Researcher: The target is a peptidase A2 domain-containing protein from the Microgenomates group.

Target sequence: MALIFPFEKRTSSIFKEVFRPVAQVFLYSEAKKIWYEIWMIVDTGADYTLLPKHLADRLGIDLNKECQLFKTSGIGGEEKVYLKKNLKVKIGNWARVVPVGFLNKENIPPLLGRQGFLETFEVLFSSNHTINFSVK

Starting minibinder: MSAAERRAVELIRRFVDGLYTDEGLRAGLRQYRRENPEMFRGLDDEEAEAFAIYLAALGLAFALARQNGLDRDQEFRLREVASDAIEEVAAQ

In silico complex, binder last:
Amino acid sequence: MALIFPFEKRTSSIFKEVFRPVAQVFLYSEAKKIWYEIWMIVDTGADYTLLPKHLADRLGIDLNKECQLFKTSGIGGEEKVYLKKNLKVKIGNWARVVPVGFLNKENIPPLLGRQGFLETFEVLFSSNHTINFSVK
Amino acid sequence: MSAAERRAVELIRRFVDGLYTDEGLRAGLRQYRRENPEMFRGLDDEEAEAFAIYLAALGLAFALARQNGLDRDQEFRLREVASDAIEEVAAQ
């Protein structure tokens, strides 16, 4: 079975329109016992899934007790990342438990990365601006 | 906010409350889970029940948007209402 999402169209001052691959994903809050819907950019360049830090509060995640703090280098310089090793994530009919980094920068979009997630799917980026998830 | 959108918001909030308190609706959620096992694969009972509640609330928001001819922004607002209602009721 395959799961298909259209790319997100955005206005661009340089190119007029750009199309970004996005996926509908659900994150489970163990603390609140609810699922939280989020649309994430599918980012094959991200080793693991990255979320803005405020989503930890929404998910009921205590960063000091449940995460390991790392410093990492990025385009904008050094950044602190709070790494939670095990977050339940769902896309369509598939559930995964994945590492998630919460960044101390609130202006990043949610990025869906490889570890435990993208690498477990066959992912097709189509020229008709759709992204397709499947398993063998 | 239009009158149709306001009515849809009221229906969504009442429905979400029923998903947590009305045995008939809860039995319906259990039946839906039995009929659609693939959608709940890999989830324990608590996770699956929470997901079934979420799917039902989002489904109502989508159906009301279509039934009332609401545009994309209005539909997104109804989805936000469903999510907010779940968070509010679940916190009780």

Modeller: Every structure and every shift in binding here comes from computation, not measurement.

Researcher: Categorise the binder substitution p.Leu43Met: is it predicted to enhance affinity, reduce it or be neutral?

Modeller: To reduce it. The binder's Leu43 lies in a loop, against the target's Trp35 and Lys90. Methionine is also hydrophobic, but it is longer and more flexible, and may fill that spot less snugly. The mutant has no dependable bound structure, so this is an inference.

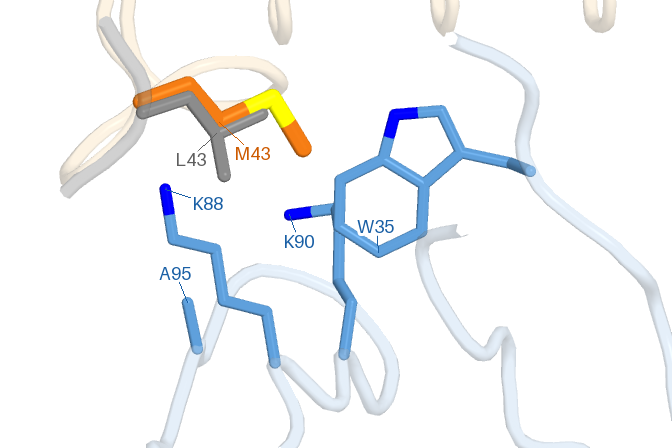
The p.Leu43Met site, with the old side chain gray, the new one orange, and target Trp35, Lys88, Lys90 and Ala95 blue. Here and below, any dashes link polar atoms that lie close in one sampled model; the text goes by what most predictions agree on, which may be fewer bonds.

Researcher: Is the p.Ile86Thr mutant predicted to bind the target more strongly?

Modeller: No, it appears to bind far more weakly. Ile86, in binder helix 4, makes a hydrophobic contact with the target's Ile34. Threonine is smaller and polar, so it probably covers that side chain poorly, although where the mutant sits is uncertain.

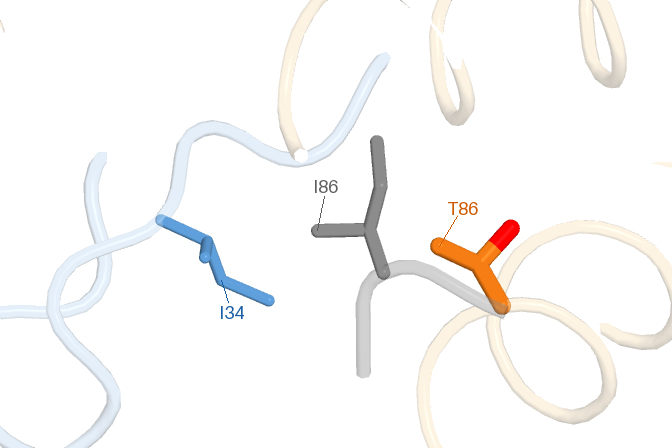
The p.Ile86Thr site beside target Ile34.

Researcher: Does p.Ala50Phe bring about stronger predicted binding than the reference, our best design so far?

Modeller: No, predicted binding weakens sharply. Ala50, in binder helix 3, only grazes the target's Tyr28, Lys33, Ile34 and Trp35. The mutant cannot be placed reliably, which suggests there is too little room among them for a ring.

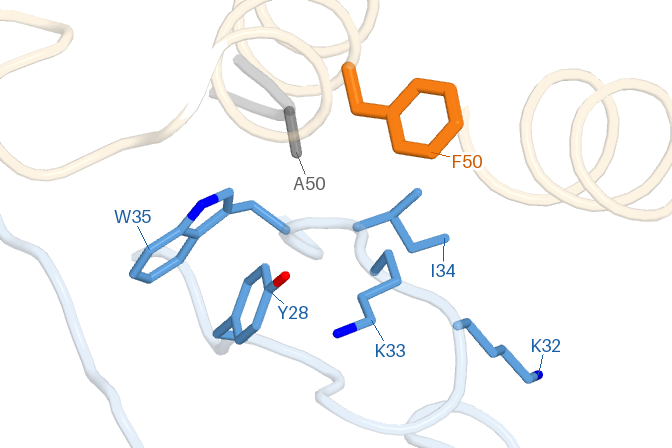
The p.Ala50Phe site with target Tyr28, Lys33, Ile34 and Trp35.

Researcher: Pick the word for the expected binding of p.Tyr54Thr: stronger or weaker?

Modeller: Weaker, by a wide margin. Tyr54, in binder helix 3, rests against the target's Phe26 and Glu37. In this design the much shorter threonine may be unable to replace those contacts, and no convincing complex emerges.

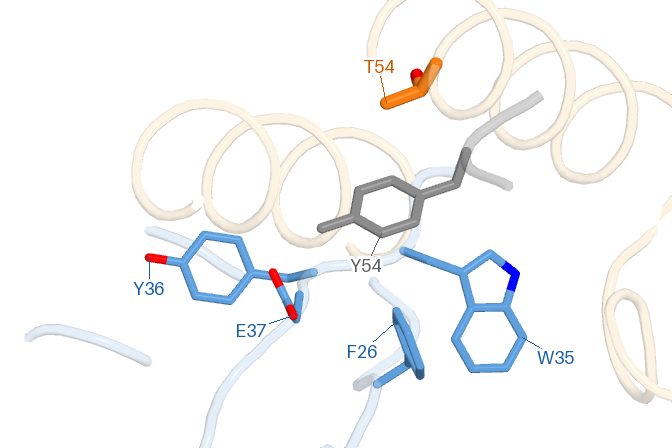
An overlay of p.Tyr54Thr on the earlier pose, with target Phe26, Trp35 and Glu37.

Researcher: Tell me whether p.Ala50Tyr loses or gains predicted affinity relative to the reference.

Modeller: It loses a great deal. As with phenylalanine, alanine's light contact with the target around Trp35 gives way to an uncertain arrangement. Both rings fare badly, so bulk is the likely problem.

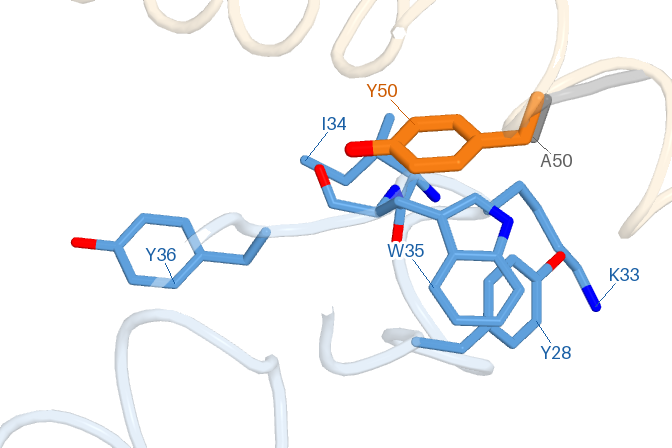
An overlay of p.Ala50Tyr on the earlier pose, with target Tyr28, Ile34 and Trp35.

Researcher: How is p.Leu43Tyr classed in the predictions: affinity-enhancing, affinity-reducing or neutral?

Modeller: Strongly affinity-reducing. A broad, rigid ring may not fit where leucine meets the target's Trp35 and Lys90, though the new contacts cannot be trusted. Together with the methionine result, this suggests that shape matters here as well as hydrophobicity.

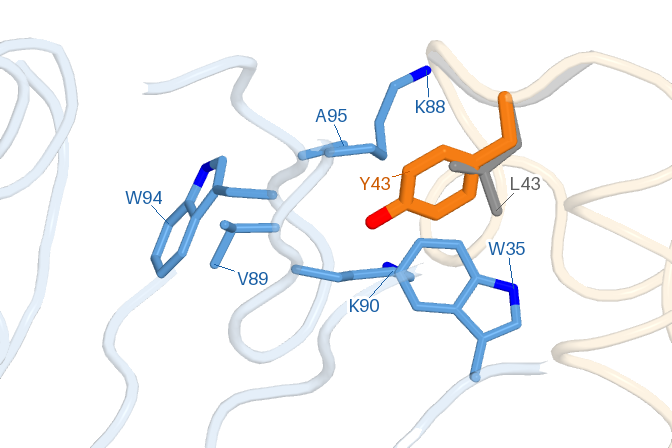
An overlay of p.Leu43Tyr on the earlier pose, with target Trp35, Lys88 and Lys90.

Researcher: Does p.Glu46Gln give stronger modelled binding than the reference?

Modeller: No, it gives much weaker modelled binding. Glu46, in binder helix 3, lies along the target's Lys33 and forms a salt bridge with it. Glutamine keeps the size but drops the charge, and the mutant finds no settled position, so that attraction probably matters.

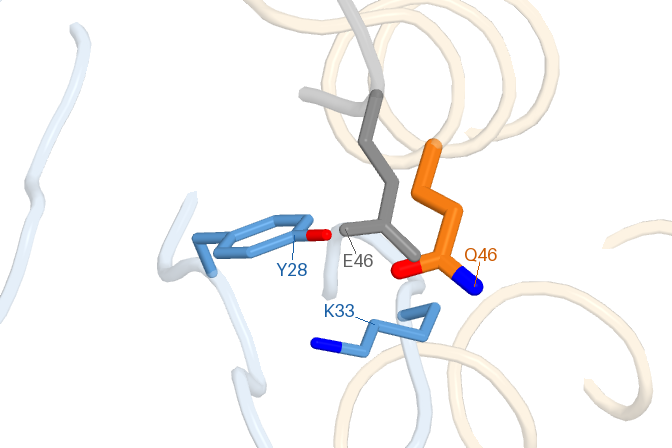
An overlay of p.Glu46Gln on the earlier pose, with target Tyr28 and Lys33.

Researcher: Is the p.Tyr20Glu mutant expected to bind more strongly?

Modeller: No, far more weakly. Tyr20, in binder helix 1, merely brushes the target's Ile34, and the mutant's placement is unclear, so the contacts explain little. Exchanging a ring for a charge might disturb the binder's own packing.

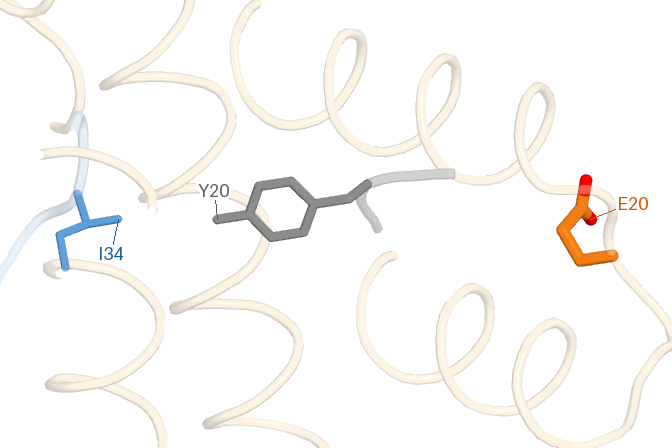
An overlay of p.Tyr20Glu on the earlier pose, with target Ile34.

Researcher: Stronger or weaker: which describes predicted binding for p.Leu58Val?

Modeller: Much stronger, and this mutant becomes the reference. Neither leucine nor valine at this helix 3 position touches the target consistently, and the binder's Leu43 even loses its contact with target Lys90. The contacts do not explain the gain. Perhaps the smaller side chain lets the helix settle more favorably.

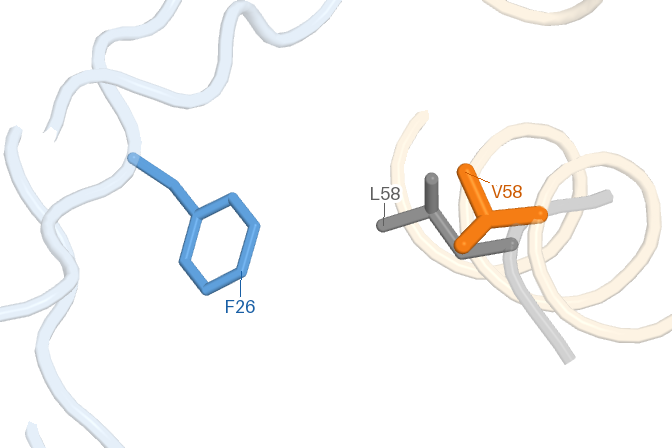
The p.Leu58Val site with target Phe26.

Researcher: Does adding p.Phe62Ala lose or gain computed affinity against that new reference?

Modeller: It gains, and Ala62 is carried forward with Val58. This position, also in binder helix 3, has no lasting contact with the target before or after. Any benefit from removing the ring is presumably indirect.

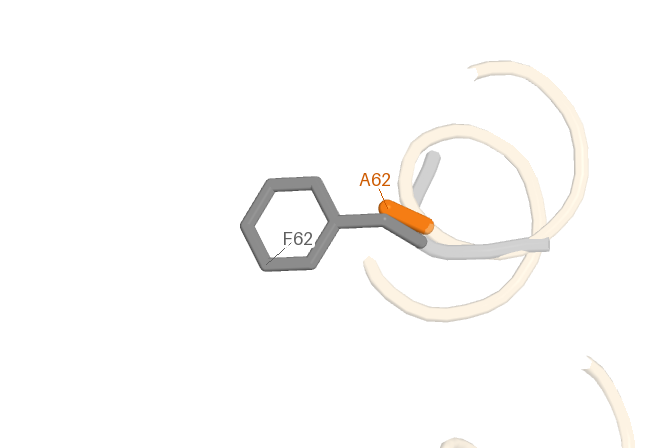
The p.Phe62Ala site, with no target residue near enough to draw.

Researcher: Categorise the predicted effect of p.Phe51Trp on affinity: enhancing, reducing or neutral.

Modeller: Reducing. In binder helix 3, either ring sits against the target's Phe26, Trp35 and Lys90. With tryptophan, binder Leu43 and Glu47 gain packing against target Lys90 and Trp35, respectively. However, binder Met39 loses its backbone hydrogen bond to Lys90, and target Glu37 loses both its packing with binder Tyr54 and its salt bridge with binder Arg79. The larger ring seems to fit at a cost elsewhere.

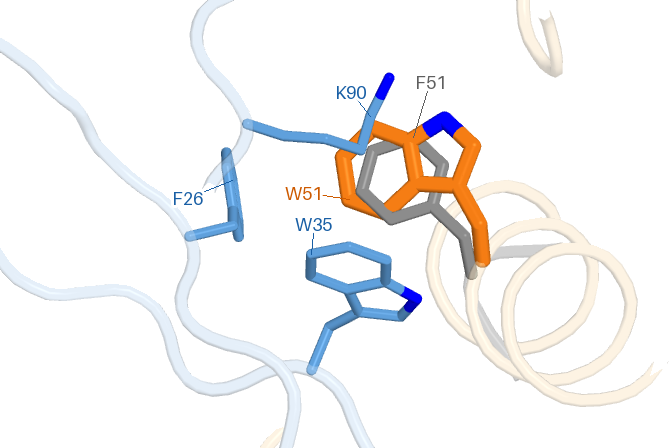
The p.Phe51Trp site with target Phe26, Trp35 and Lys90.

Researcher: Is p.Tyr54Arg predicted to bind the target more tightly?

Modeller: No, it appears to bind much less tightly. In the reference, Tyr54 touches the target's Phe26 and Glu37 and hydrogen-bonds to the latter. Arginine could in principle pair with Glu37, but the binder takes a different pose, in which it hydrogen-bonds to target Gln24. A long, charged side chain probably suits the Phe26 surface poorly.

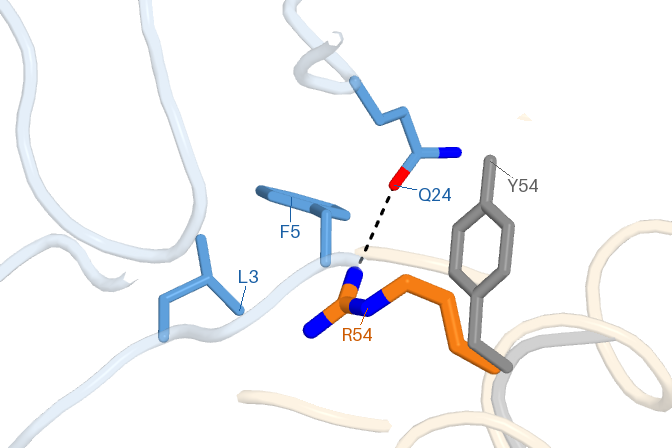
The p.Tyr54Arg site with target Leu3, Phe5 and Gln24, the old binder overlaid on the new pose.

Researcher: Does p.Glu87Leu strengthen predicted binding over the reference?

Modeller: No, it weakens it greatly. Glu87, in binder helix 4, forms salt bridges with the target's Lys32 and Arg58, touches its Ile34 and Tyr36, and hydrogen-bonds to that tyrosine. Leucine only leans on Lys32 and Ile34, which apparently cannot make up for the polar network.

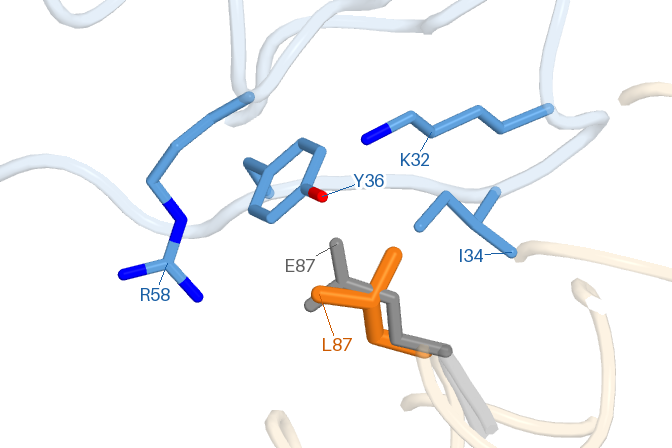
The p.Glu87Leu site with target Lys32, Ile34, Tyr36 and Arg58.

Researcher: Choose a word for the modelled binding of p.Ala90Val: stronger or weaker?

Modeller: Neither; it is about equal, so alanine stays. Ala90, in binder helix 4, scarcely reaches the target's Lys32 and Ile34. Valine makes fuller contact with Ile34, but an added contact need not bring a net benefit.

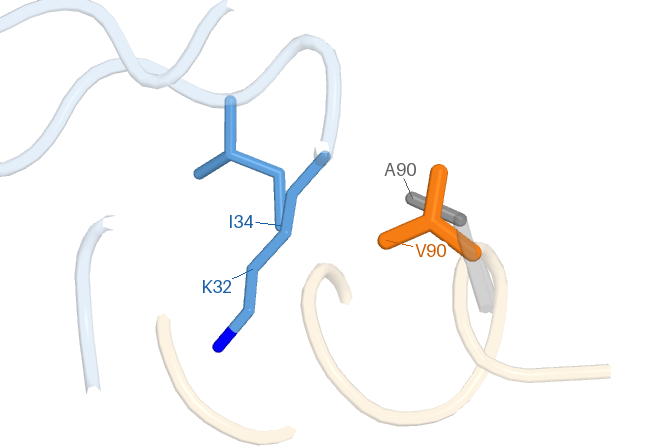
The p.Ala90Val site with target Lys32 and Ile34.

Researcher: Tell me whether p.Tyr54Thr, made on the present reference, loses or gains predicted affinity.

Modeller: It gains, and becomes the reference. Threonine gives up tyrosine's contacts with target Glu37 but keeps Phe26, and it nestles against target Trp35 and hydrogen-bonds to its backbone. Binder Leu43, Leu55 and Val58 pick up contacts with target Lys90, Phe26 and Glu37, respectively. Binder Gly42 loses its backbone hydrogen bond to target Lys88, and binder Glu87 leaves target Ile34.

The same substitution fares very badly in the starting design, which differs only at positions 58 and 62. Smaller residues there may let helix 3 come close enough for threonine to reach the target strand, though no mutant shows whether one or both are needed.

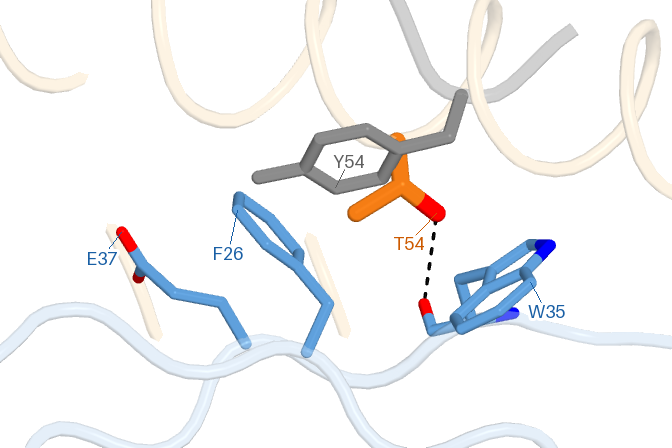
The p.Tyr54Thr site with target Phe26, Trp35 and Glu37.

Researcher: Which predicted category fits p.Arg79Lys: affinity-enhancing, affinity-reducing or neutral?

Modeller: Neutral, so arginine remains. In binder helix 4, both residues touch the target's Glu37 and form a salt bridge with it. Target Trp39 loses contact with this position and with binder Phe76, while binder Glu87 replaces Ala90 against target Ile34. Binder Arg72 gains a hydrogen bond to the backbone of target Lys9, and binder Ser83 meets target Tyr36. With the charge preserved, these exchanges seem to cancel.

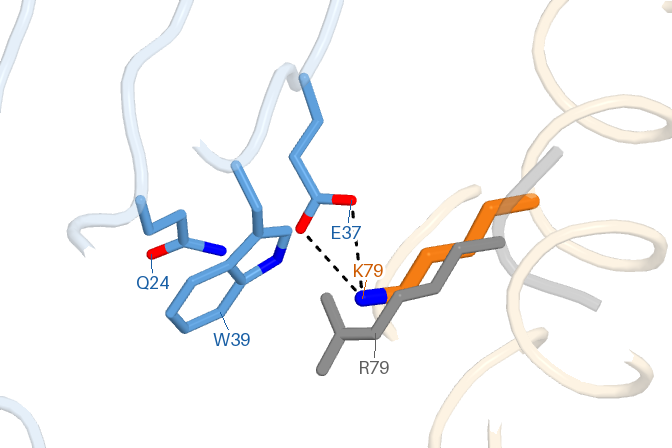
The p.Arg79Lys site with target Gln24, Glu37 and Trp39.

Researcher: Is the p.Glu47Ile mutant predicted to bind more strongly?

Modeller: No, it appears far weaker. Glu47, in binder helix 3, lies against the target's Tyr28 and Lys88, forms a salt bridge with that lysine, and makes a backbone hydrogen bond to target Trp35. Isoleucine would relieve any repulsion from the target's nearby Glu30, but losing the salt bridge probably costs more. The mutant's own contacts remain unresolved.

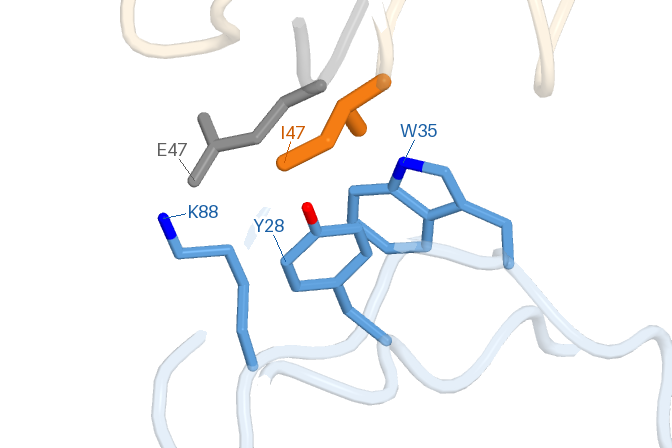
An overlay of p.Glu47Ile on the earlier pose, with target Tyr28, Trp35 and Lys88.

Researcher: Does p.Val58Arg produce stronger computed binding than the reference?

Modeller: No, computed binding falls steeply. Val58 now rests against the target's Glu37, and arginine turns that into a salt bridge. Binder Gly42 and Glu87 recover their contacts with target Lys88 and Ile34. Yet binder Thr54 loses its hydrogen bond to the target backbone, and binder Leu55 and Glu38 part from target Phe26 and Asn93. Arginine, like leucine, may be too large for helix 3 to sit well.

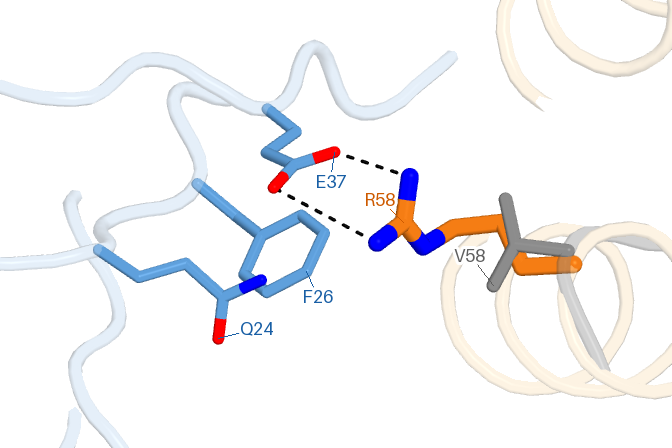
The p.Val58Arg site with target Gln24, Phe26 and Glu37, the old binder overlaid on the new pose.

Researcher: Which design ranks best overall?

Modeller: The one combining p.Leu58Val, p.Phe62Ala and p.Tyr54Thr. It is predicted to bind far better than the start, with a confidently modelled interface.

Its sequence: MSAAERRAVELIRRFVDGLYTDEGLRAGLRQYRRENPEMFRGLDDEEAEAFAITLAAVGLAAALARQNGLDRDQEFRLREVASDAIEEVAAQ

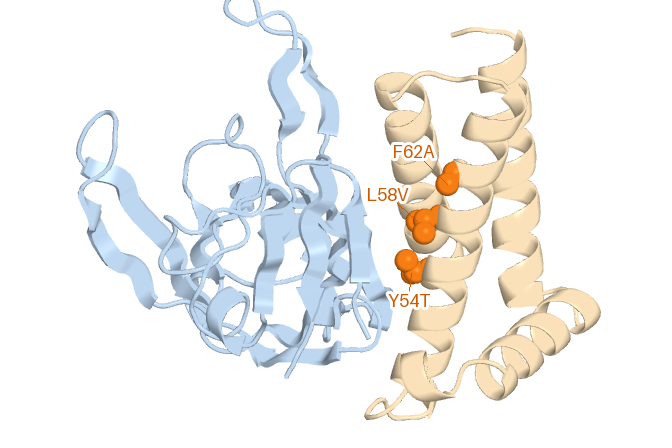
The whole complex, with the target pale blue, the binder pale orange and the side chains that differ from the start as orange spheres.

Researcher: What does this target want from a binder?

Modeller: The predictions favor close packing over the target's Phe26, Trp35 and Lys90, supplied by binder Leu43, Phe51 and Leu55. Helix 3 does best with small residues at Ala50, Val58 and Ala62, and with Thr54 once the latter two are present. Binder Ile86 gives target Ile34 a hydrophobic partner.

They also favor complementary charges: binder Glu46 for target Lys33, Glu47 for target Lys88, and Glu87 for target Lys32 and Arg58. Arginine or lysine serves at binder position 79, and alanine or valine at 90. In the binder, they argue against neutralising those glutamates, putting rings at 50, methionine or tyrosine at 43, tryptophan at 51, arginine at 54 or 58, threonine at 86 or glutamate at 20.